User: A tryptophan on a loop sits at the centre of the site on this target, a glutaredoxin domain-containing protein from Balneolaceae. How does a 63-residue minibinder meet it?

Target: MKYLDNVRTEINATLIIYCKEWCHYLHELVNLLREKQQSFTFIDLRFDTQKAKELISELGNPLILPVLSFDGIYHEKPPISRVANILKRIPLEETN

Starting binder: SNMSPNAAFVQRATKTVIKKAKTFKEAAKMLKKIKKGATDPEQREDFDIVIKDAEEEAKEAAN

Predicted complex (target, then binder):
């Protein structure tokens, strides 16, 4: 199972939140993350224009913000109710 | 990243405030306190951008 050991290291990916401005969605998201004791990195795309260009290239223009990056997957402004499942690595189809 | 050192400092401060503040009014207050220690005019201008965001959201939350 050596391959799975290497993949397991990647499973501990960092949550990154990309935004362009503060909003009520971001406030609610951070409250959930605090409740779940989930660490995260915050990047304001107004101050990191190179990262904004990279995201547009991958996700399209305009971006649907905030964008969450977790476990190598981008999620464009997911419903707050789905975020707990994202953090548990439950596939999107599990909501149905 | 190609982010300037001044912008990077403001982003780190904003991240800290986002994690700690319970309201946007508190967040704006914390950012203003941090801004008081900043002497670089460009850095102070960047703080004003994020402070304005927090203040606008605080007004909308009061409605």
């Amino acid at each position: 199972m050596k391959y799975l050991d290497n993949v397991r290291t990647e499973i501990n990916a960092t949550l990154i939140i990309y935004c362009k401005e503060w909003c009520h969605y971001l406030h609610e998201l951070v409250n959930l993350l605090r409740e779940k004791q989930q660490s995260f990195t915050f990047i304001d795309l107004r101050f990191d224009t190179q990262k904004a260009k990279e995201l547009i290239s991958e996700l399209g223009n305009p971006l649907i913000l905030p964008v969450l990056s977790f476990d190598g997957i981008y999620h464009e402004k997911p419903p707050i109710s789905r975020v707990a499942n994202i953090l548990k690595r439950i596939p999107l189809e599990e909501t149905n | 990243s190609n982010m300037s050192p001044n912008a990077a400092f403001v982003q780190r401060a904003t991240k800290t405030v986002i994690k700690k503040a319970k309201t946007f009014k508190e967040a704006a207050k914390m950012l203003k306190k941090i801004k008081k220690g900043a002497t670089d005019p460009e850095q102070r201008e960047d703080f004003d951008i994020v402070i304005k965001d927090a203040e606008e959201e605080a007004k909308e939350a009061a409605n």

Advisor: All structures and outcomes here are computed predictions, and none is a measurement. The binder's three helices surround that tryptophan, Trp22. Helix 1 also lies against target Val30, Phe40 and Phe42, while helix 3 runs from target Phe47 past Arg46 to Cys23. Each mutant is compared with the template, the best design so far.

User: Would E57D make the binder better?

Advisor: Probably not; it looks worse. Binder Glu57, on helix 3, rests against target Trp22 and Cys23, and with aspartate there is no reliable placement for the binder. The charge is kept but the side chain is one carbon shorter, suggesting that reach matters.

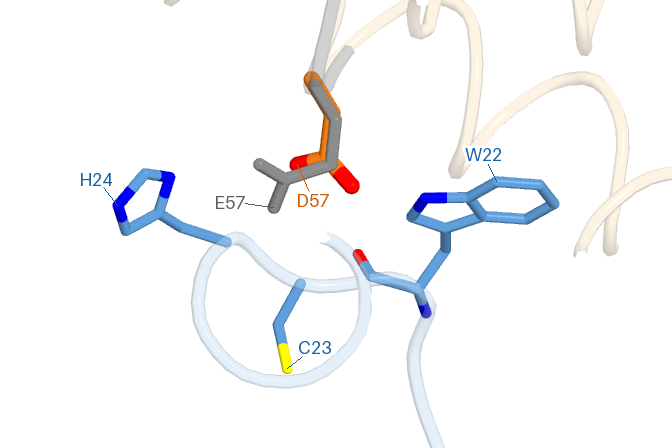
E57D beside target Trp22, Cys23 and His24, with the old side chain gray, the new one orange and target residues blue. Dashes in these pictures mark polar contacts in a single prediction; the discussion ignores those that don't recur across predictions.

User: Is A54V a gain, a loss or neutral for binding?

Advisor: A large predicted gain, and it becomes the template. Position 54 on helix 3 touches target Trp22 either way, but valine's two extra methyl groups probably fill the space beside the ring better. Binder Val50 also reaches Trp22, and Ile18 reaches target Leu26, although backbone hydrogen bonds to target Arg34 and His27 are lost.

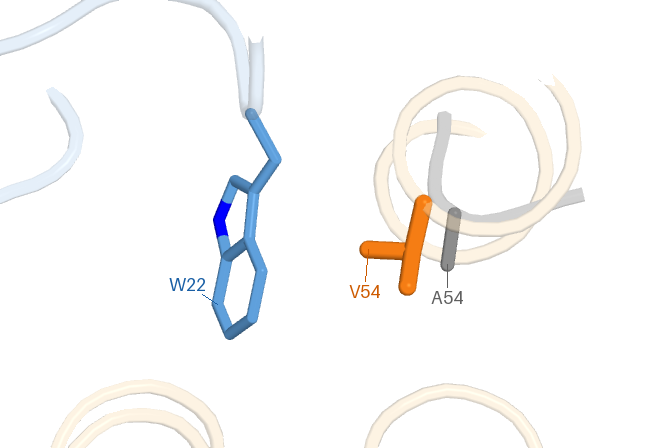
A54V beside target Trp22.

User: Does I18L improve affinity?

Advisor: No, predicted affinity drops sharply. Binder Ile18, on helix 1, nestles among target Trp22, Leu26, Val30, Phe40 and Phe42, whereas the mutant has no dependable pose. Leucine is equally large and greasy, so this pocket seems sensitive to where the side chain branches.

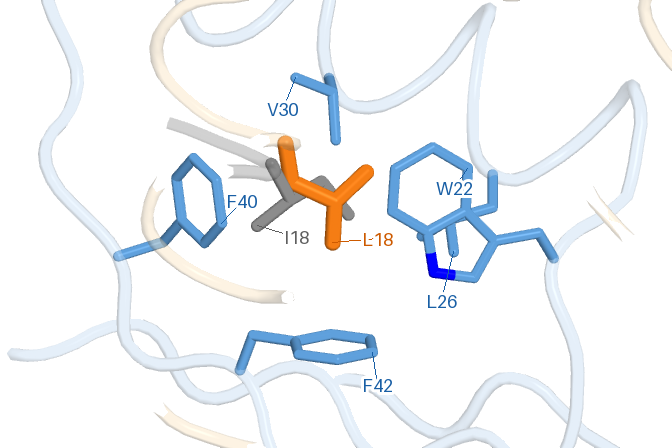
I18L among target Trp22, Leu26, Val30, Phe40 and Phe42.

User: Is complex formation favoured or disfavoured by M3Y/A21Q?

Advisor: Strongly disfavoured, by prediction. In the binder's loops, Met3 touches target Asp48 and the Ala21 backbone hydrogen-bonds to target Arg34. The mutant sits differently, with Tyr3 only grazing target Phe47 and Gln21 brushing His27. Either larger side chain could be responsible.

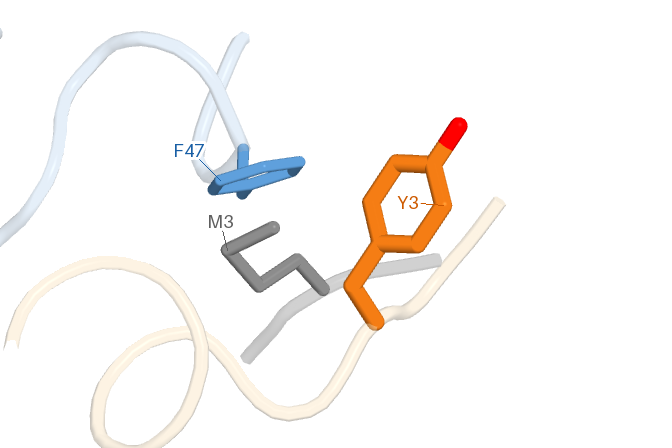
M3Y near target Phe47, with the old binder laid onto the new pose.

User: With T14V/V54L, should we expect the binder to improve?

Advisor: No, expect a steep decline. Binder Thr14 contacts target Trp22 and Phe42, Val54 also meets Trp22, and the mutant cannot be placed with confidence. Losing threonine's hydroxyl or crowding the ring with leucine might explain it.

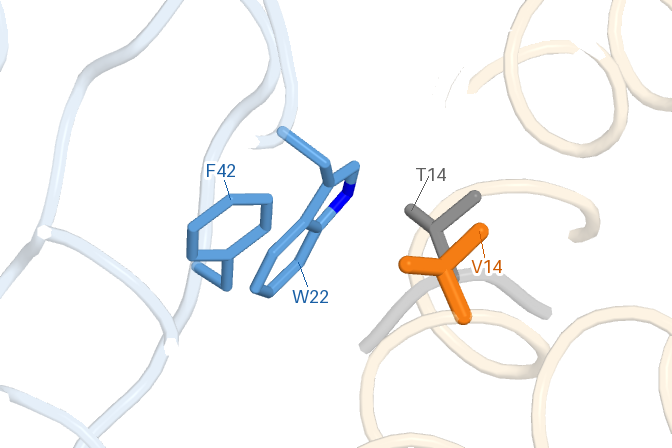
T14V beside target Trp22 and Phe42.

User: How does D46N/V54A change binding?

Advisor: It erodes predicted binding. Binder Asn46 lies against target Phe47 as aspartate does, and Ala54 still touches Trp22, but binder Ile18 loses target Leu26. Undoing the helpful valine is the likely cause, though D46N may contribute.

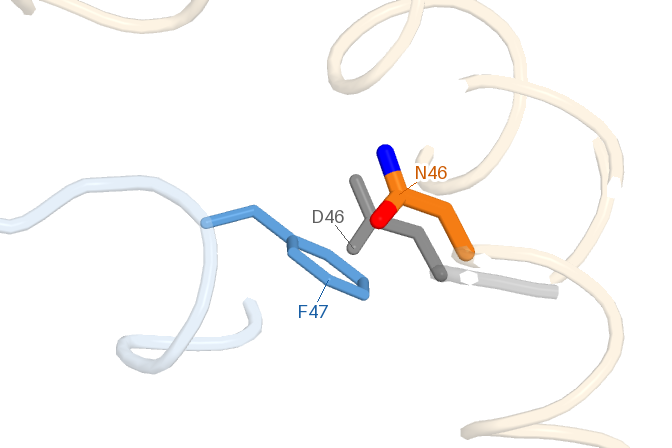
D46N beside target Phe47.

User: Would K15L/E57Q make a better binder?

Advisor: Probably not; it looks far worse. Binder position 15 shifts from target Phe42 to Thr41. In the template, Glu57 contacts target Cys23, His24 and His27, hydrogen-bonding to both backbone and side chain of His24. Gln57 keeps the backbone bond but loses the other, along with the His27 contact. This pair alone cannot apportion the blame.

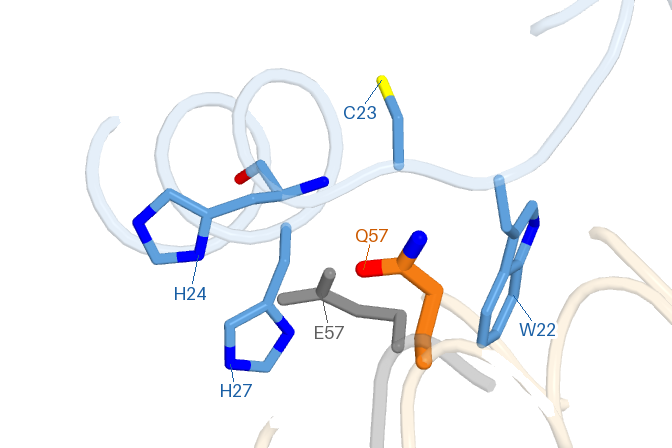
E57Q beside target Trp22, Cys23, His24 and His27.

User: Label E57Q/A61E as gain, loss or neutral.

Advisor: A large predicted loss. Binder Ala61 has no steady target contact, while Glu57 engages the two target histidines, and no trustworthy pose emerges when both are replaced. Suspicion falls on E57Q, shared with the previous mutant.

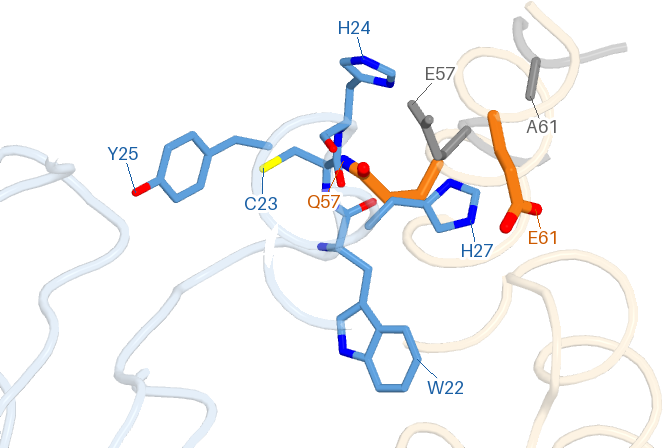
E57Q/A61E laid onto the template's pose, near target Trp22, Cys23, His24, Tyr25 and His27.

User: Does E57Q alone improve affinity?

Advisor: No, computed affinity falls steeply. Replacing Glu57 is enough to leave the pose uncertain, so it could account for both preceding losses. Glutamine has glutamate's length without its charge, which suggests that target His24 and His27 prefer a carboxylate.

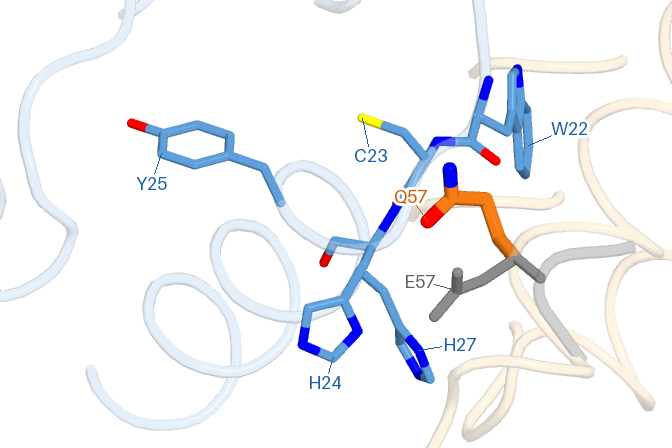
E57Q laid onto the template's pose, near target Trp22, Cys23, His24, Tyr25 and His27.

User: Does F24P/E57D favour or disfavour the complex?

Advisor: It heavily disfavours the modelled complex. Binder Phe24, on helix 2, leans on target Trp22, Leu26 and His27, and the mutant finds no convincing position. Proline removes that aromatic surface, while E57D, already harmful in the starting design, shortens the acid.

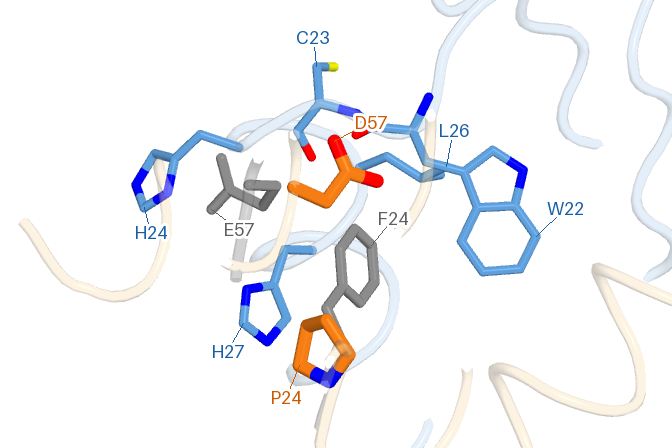
F24P/E57D laid onto the template's pose, near target Trp22, Cys23, His24, Leu26 and His27.

User: If we introduce K19E/D53E, should we expect improvement?

Advisor: No, expect no meaningful change, so the template stays. Like Asp53, binder Glu53 forms a salt bridge with target Arg46 and a hydrogen bond to the Trp22 backbone. Binder Glu19 still touches target Phe40 but lacks lysine's bond to its backbone. Together, the replacements appear tolerated.

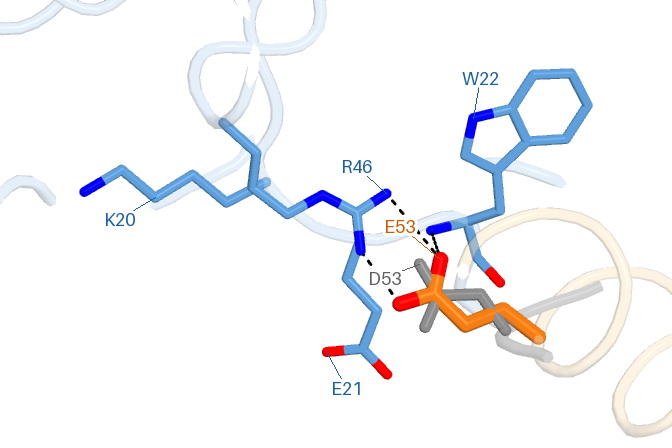
D53E among target Lys20, Glu21, Trp22 and Arg46.

User: Briefly, what does I18D/I49Y do to binding?

Advisor: It severely erodes predicted binding. Binder Ile18 fills the hydrophobic pocket and Ile49 lies along target Arg46; the mutant has no credible pose. Burying aspartate's charge is probably costly, though the tyrosine's effect is not isolated.

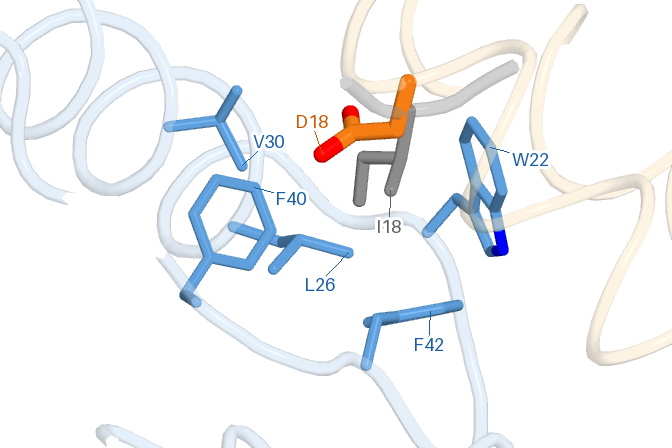
I18D laid onto the template's pose, among target Trp22, Leu26, Val30, Phe40 and Phe42.

User: Would D53F make the binder better?

Advisor: Probably not; it looks much worse. Binder Asp53 sits near the like charge of target Glu21, but pairs with Arg46 and bonds to the Trp22 backbone. Phenylalanine can make neither link, and the pose becomes unreliable. Those polar contacts seem to outweigh any repulsion.

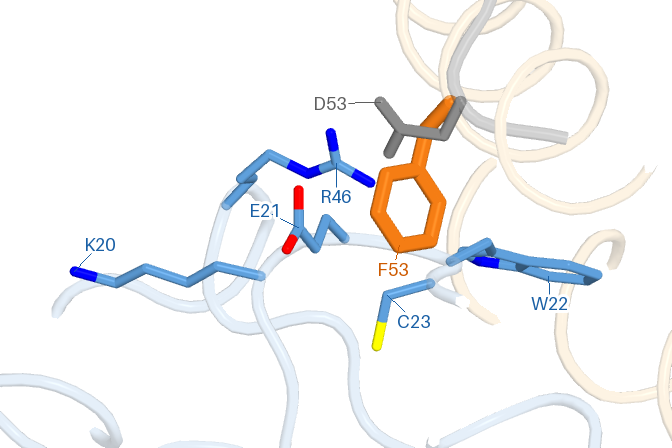
D53F laid onto the template's pose, near target Glu21, Trp22 and Arg46.

User: Gain, loss or neutral for I18K/F24P?

Advisor: A heavy predicted loss. Binder Ile18 and Phe24 both contact target Trp22 and Leu26, and without them no clear arrangement emerges. A charge in the pocket and a missing aromatic ring are both plausible causes.

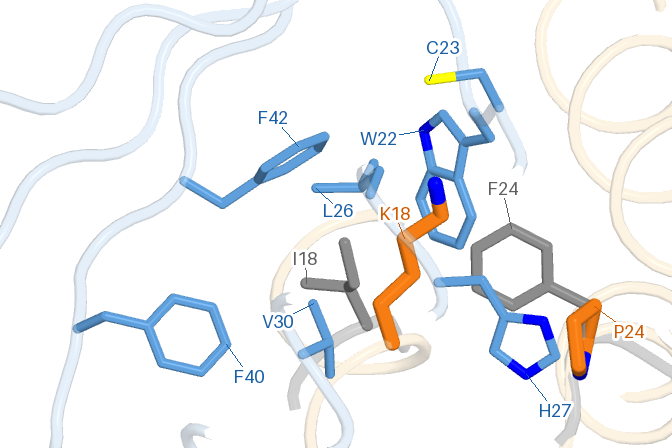
I18K/F24P laid onto the template's pose, near target Trp22, Leu26, His27, Val30, Phe40 and Phe42.

User: Does K15Q/D46M improve affinity?

Advisor: Yes, predicted affinity improves, and both replacements join Val54 in the template. Where binder Lys15 simply rests on target Phe42, Gln15 hydrogen-bonds to that residue's backbone and touches Thr41. Binder Gln11 gains a bond to the same backbone. Met46 keeps the contact with target Phe47, probably suiting the ring better than aspartate does. Either replacement could supply the benefit.

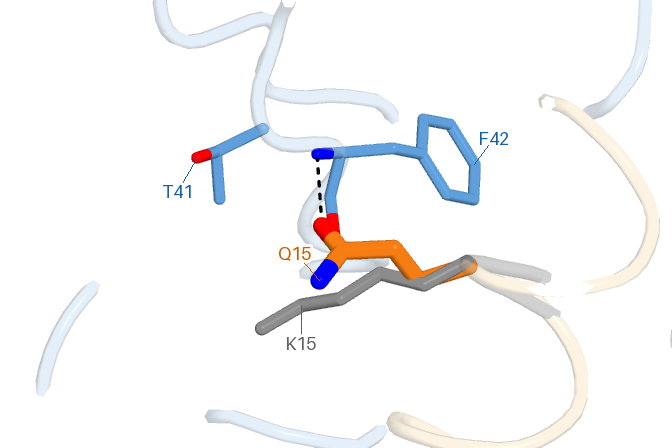
K15Q beside target Thr41 and Phe42.

User: Is complex formation favoured or disfavoured by V10I/F47L?

Advisor: Favoured in the prediction, making this the new template. Binder Ile10, like valine, contacts target Phe47 but offers an extra carbon. The binder's own position 47 has no steady target contact before or after, so any effect there is presumably indirect. Binder Gln15 gains a bond to the target Phe40 backbone, while Met3 and Ala7 leave target Phe47. Neither replacement can take sole credit.

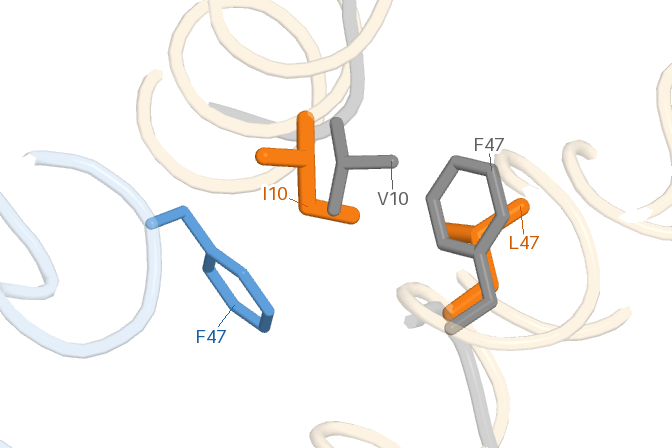
Binder V10I/F47L, shown with target Phe47.

User: Should we expect improvement from I18M/I49Q?

Advisor: No, expect a large decline. Binder Met18 touches the same five pocket residues as isoleucine, while Gln49 keeps target Phe47 but loses Arg46. A backbone bond to target Arg34 appears at Met18 and disappears at binder Lys22. These modest shifts do not explain so large a drop.

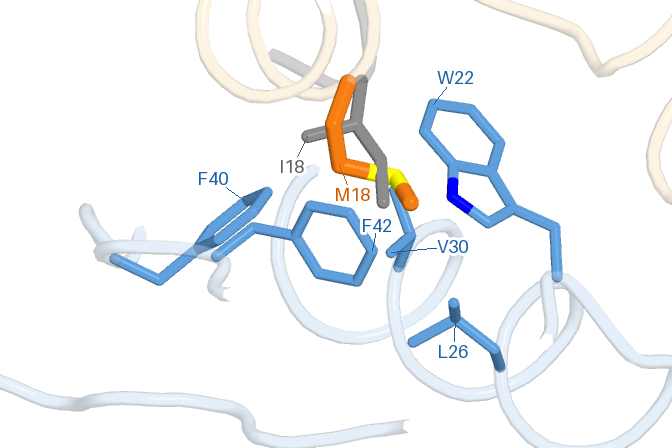
I18M among target Trp22, Leu26, Val30, Phe40 and Phe42.

User: How does F24L/E57N change binding?

Advisor: It weakens modelled binding. Binder Leu24 keeps target His27 but loses Trp22. Asn57 bonds to target Glu21 and the Trp22 backbone instead of His24 and His27. Both smaller side chains give up contacts, and the new bonds apparently do not compensate.

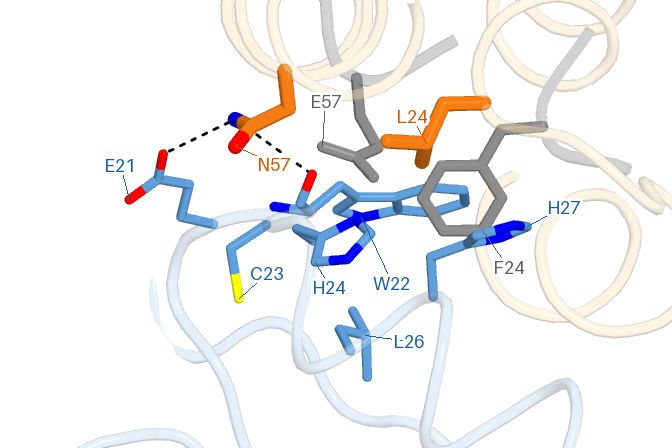
F24L/E57N near target Glu21, Trp22, Cys23, His24, Leu26 and His27.

User: Would A27M make the binder better?

Advisor: Probably not; it looks worse. Binder Ala27, on helix 2, only skims target Trp22, and methionine makes fuller contact. However, binder Phe24 loses that ring and Glu57 loses its bond to target His24, so the added bulk may displace more useful neighbours.

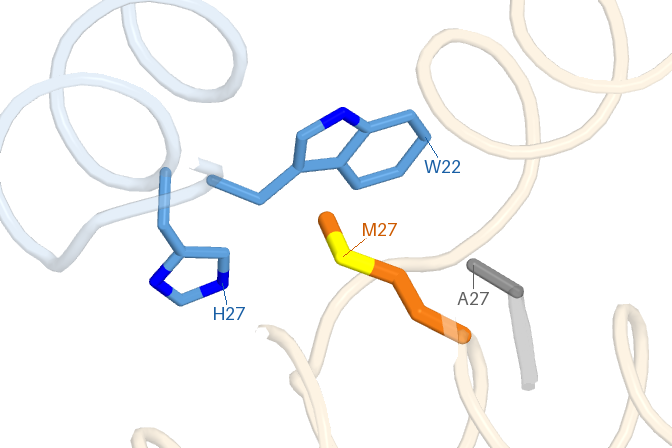
A27M beside target Trp22 and His27.

User: Which design is best overall?

Advisor: The template carrying V10I/K15Q/D46M/F47L/A54V. It is predicted to be far better than the start, with a confidently modelled interface.

Its sequence: SNMSPNAAFIQRATQTVIKKAKTFKEAAKMLKKIKKGATDPEQREMLDIVIKDVEEEAKEAAN

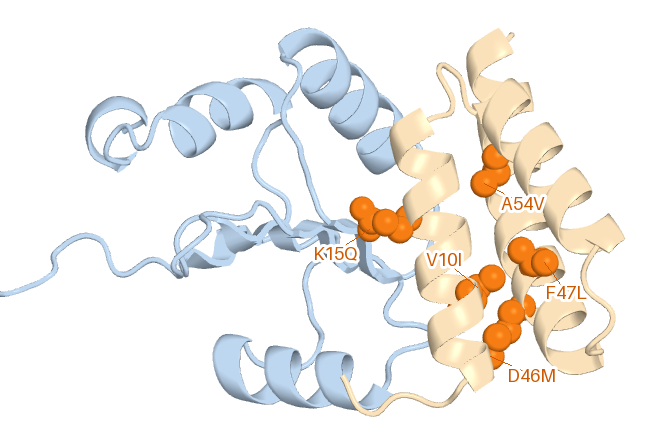
The whole final complex, with the target pale blue, the binder pale orange and side chains that differ from the start as orange spheres.

User: What does this target want from a binder?

Advisor: The predictions favour a close, largely nonpolar fit around target Trp22, built from binder Thr14, Val17, Ile18, Phe24, Val50 and Val54. The clearest preferences are valine over alanine at 54 and isoleucine at 18, which also fills the neighbouring pocket.

They also favour two acids on helix 3: glutamate at 57, with the length and charge for target His24 and His27, and aspartate or apparently glutamate at 53 for target Arg46. Binder Ile10 and Met46 against target Phe47, and Gln15 along the target backbone, look useful, though that evidence comes from paired replacements.

The predictions argue against reshaping or charging binder position 18, shortening or neutralising Glu57, putting an aromatic ring at 53, and adding bulk at 27 that may disturb the fit around target Trp22.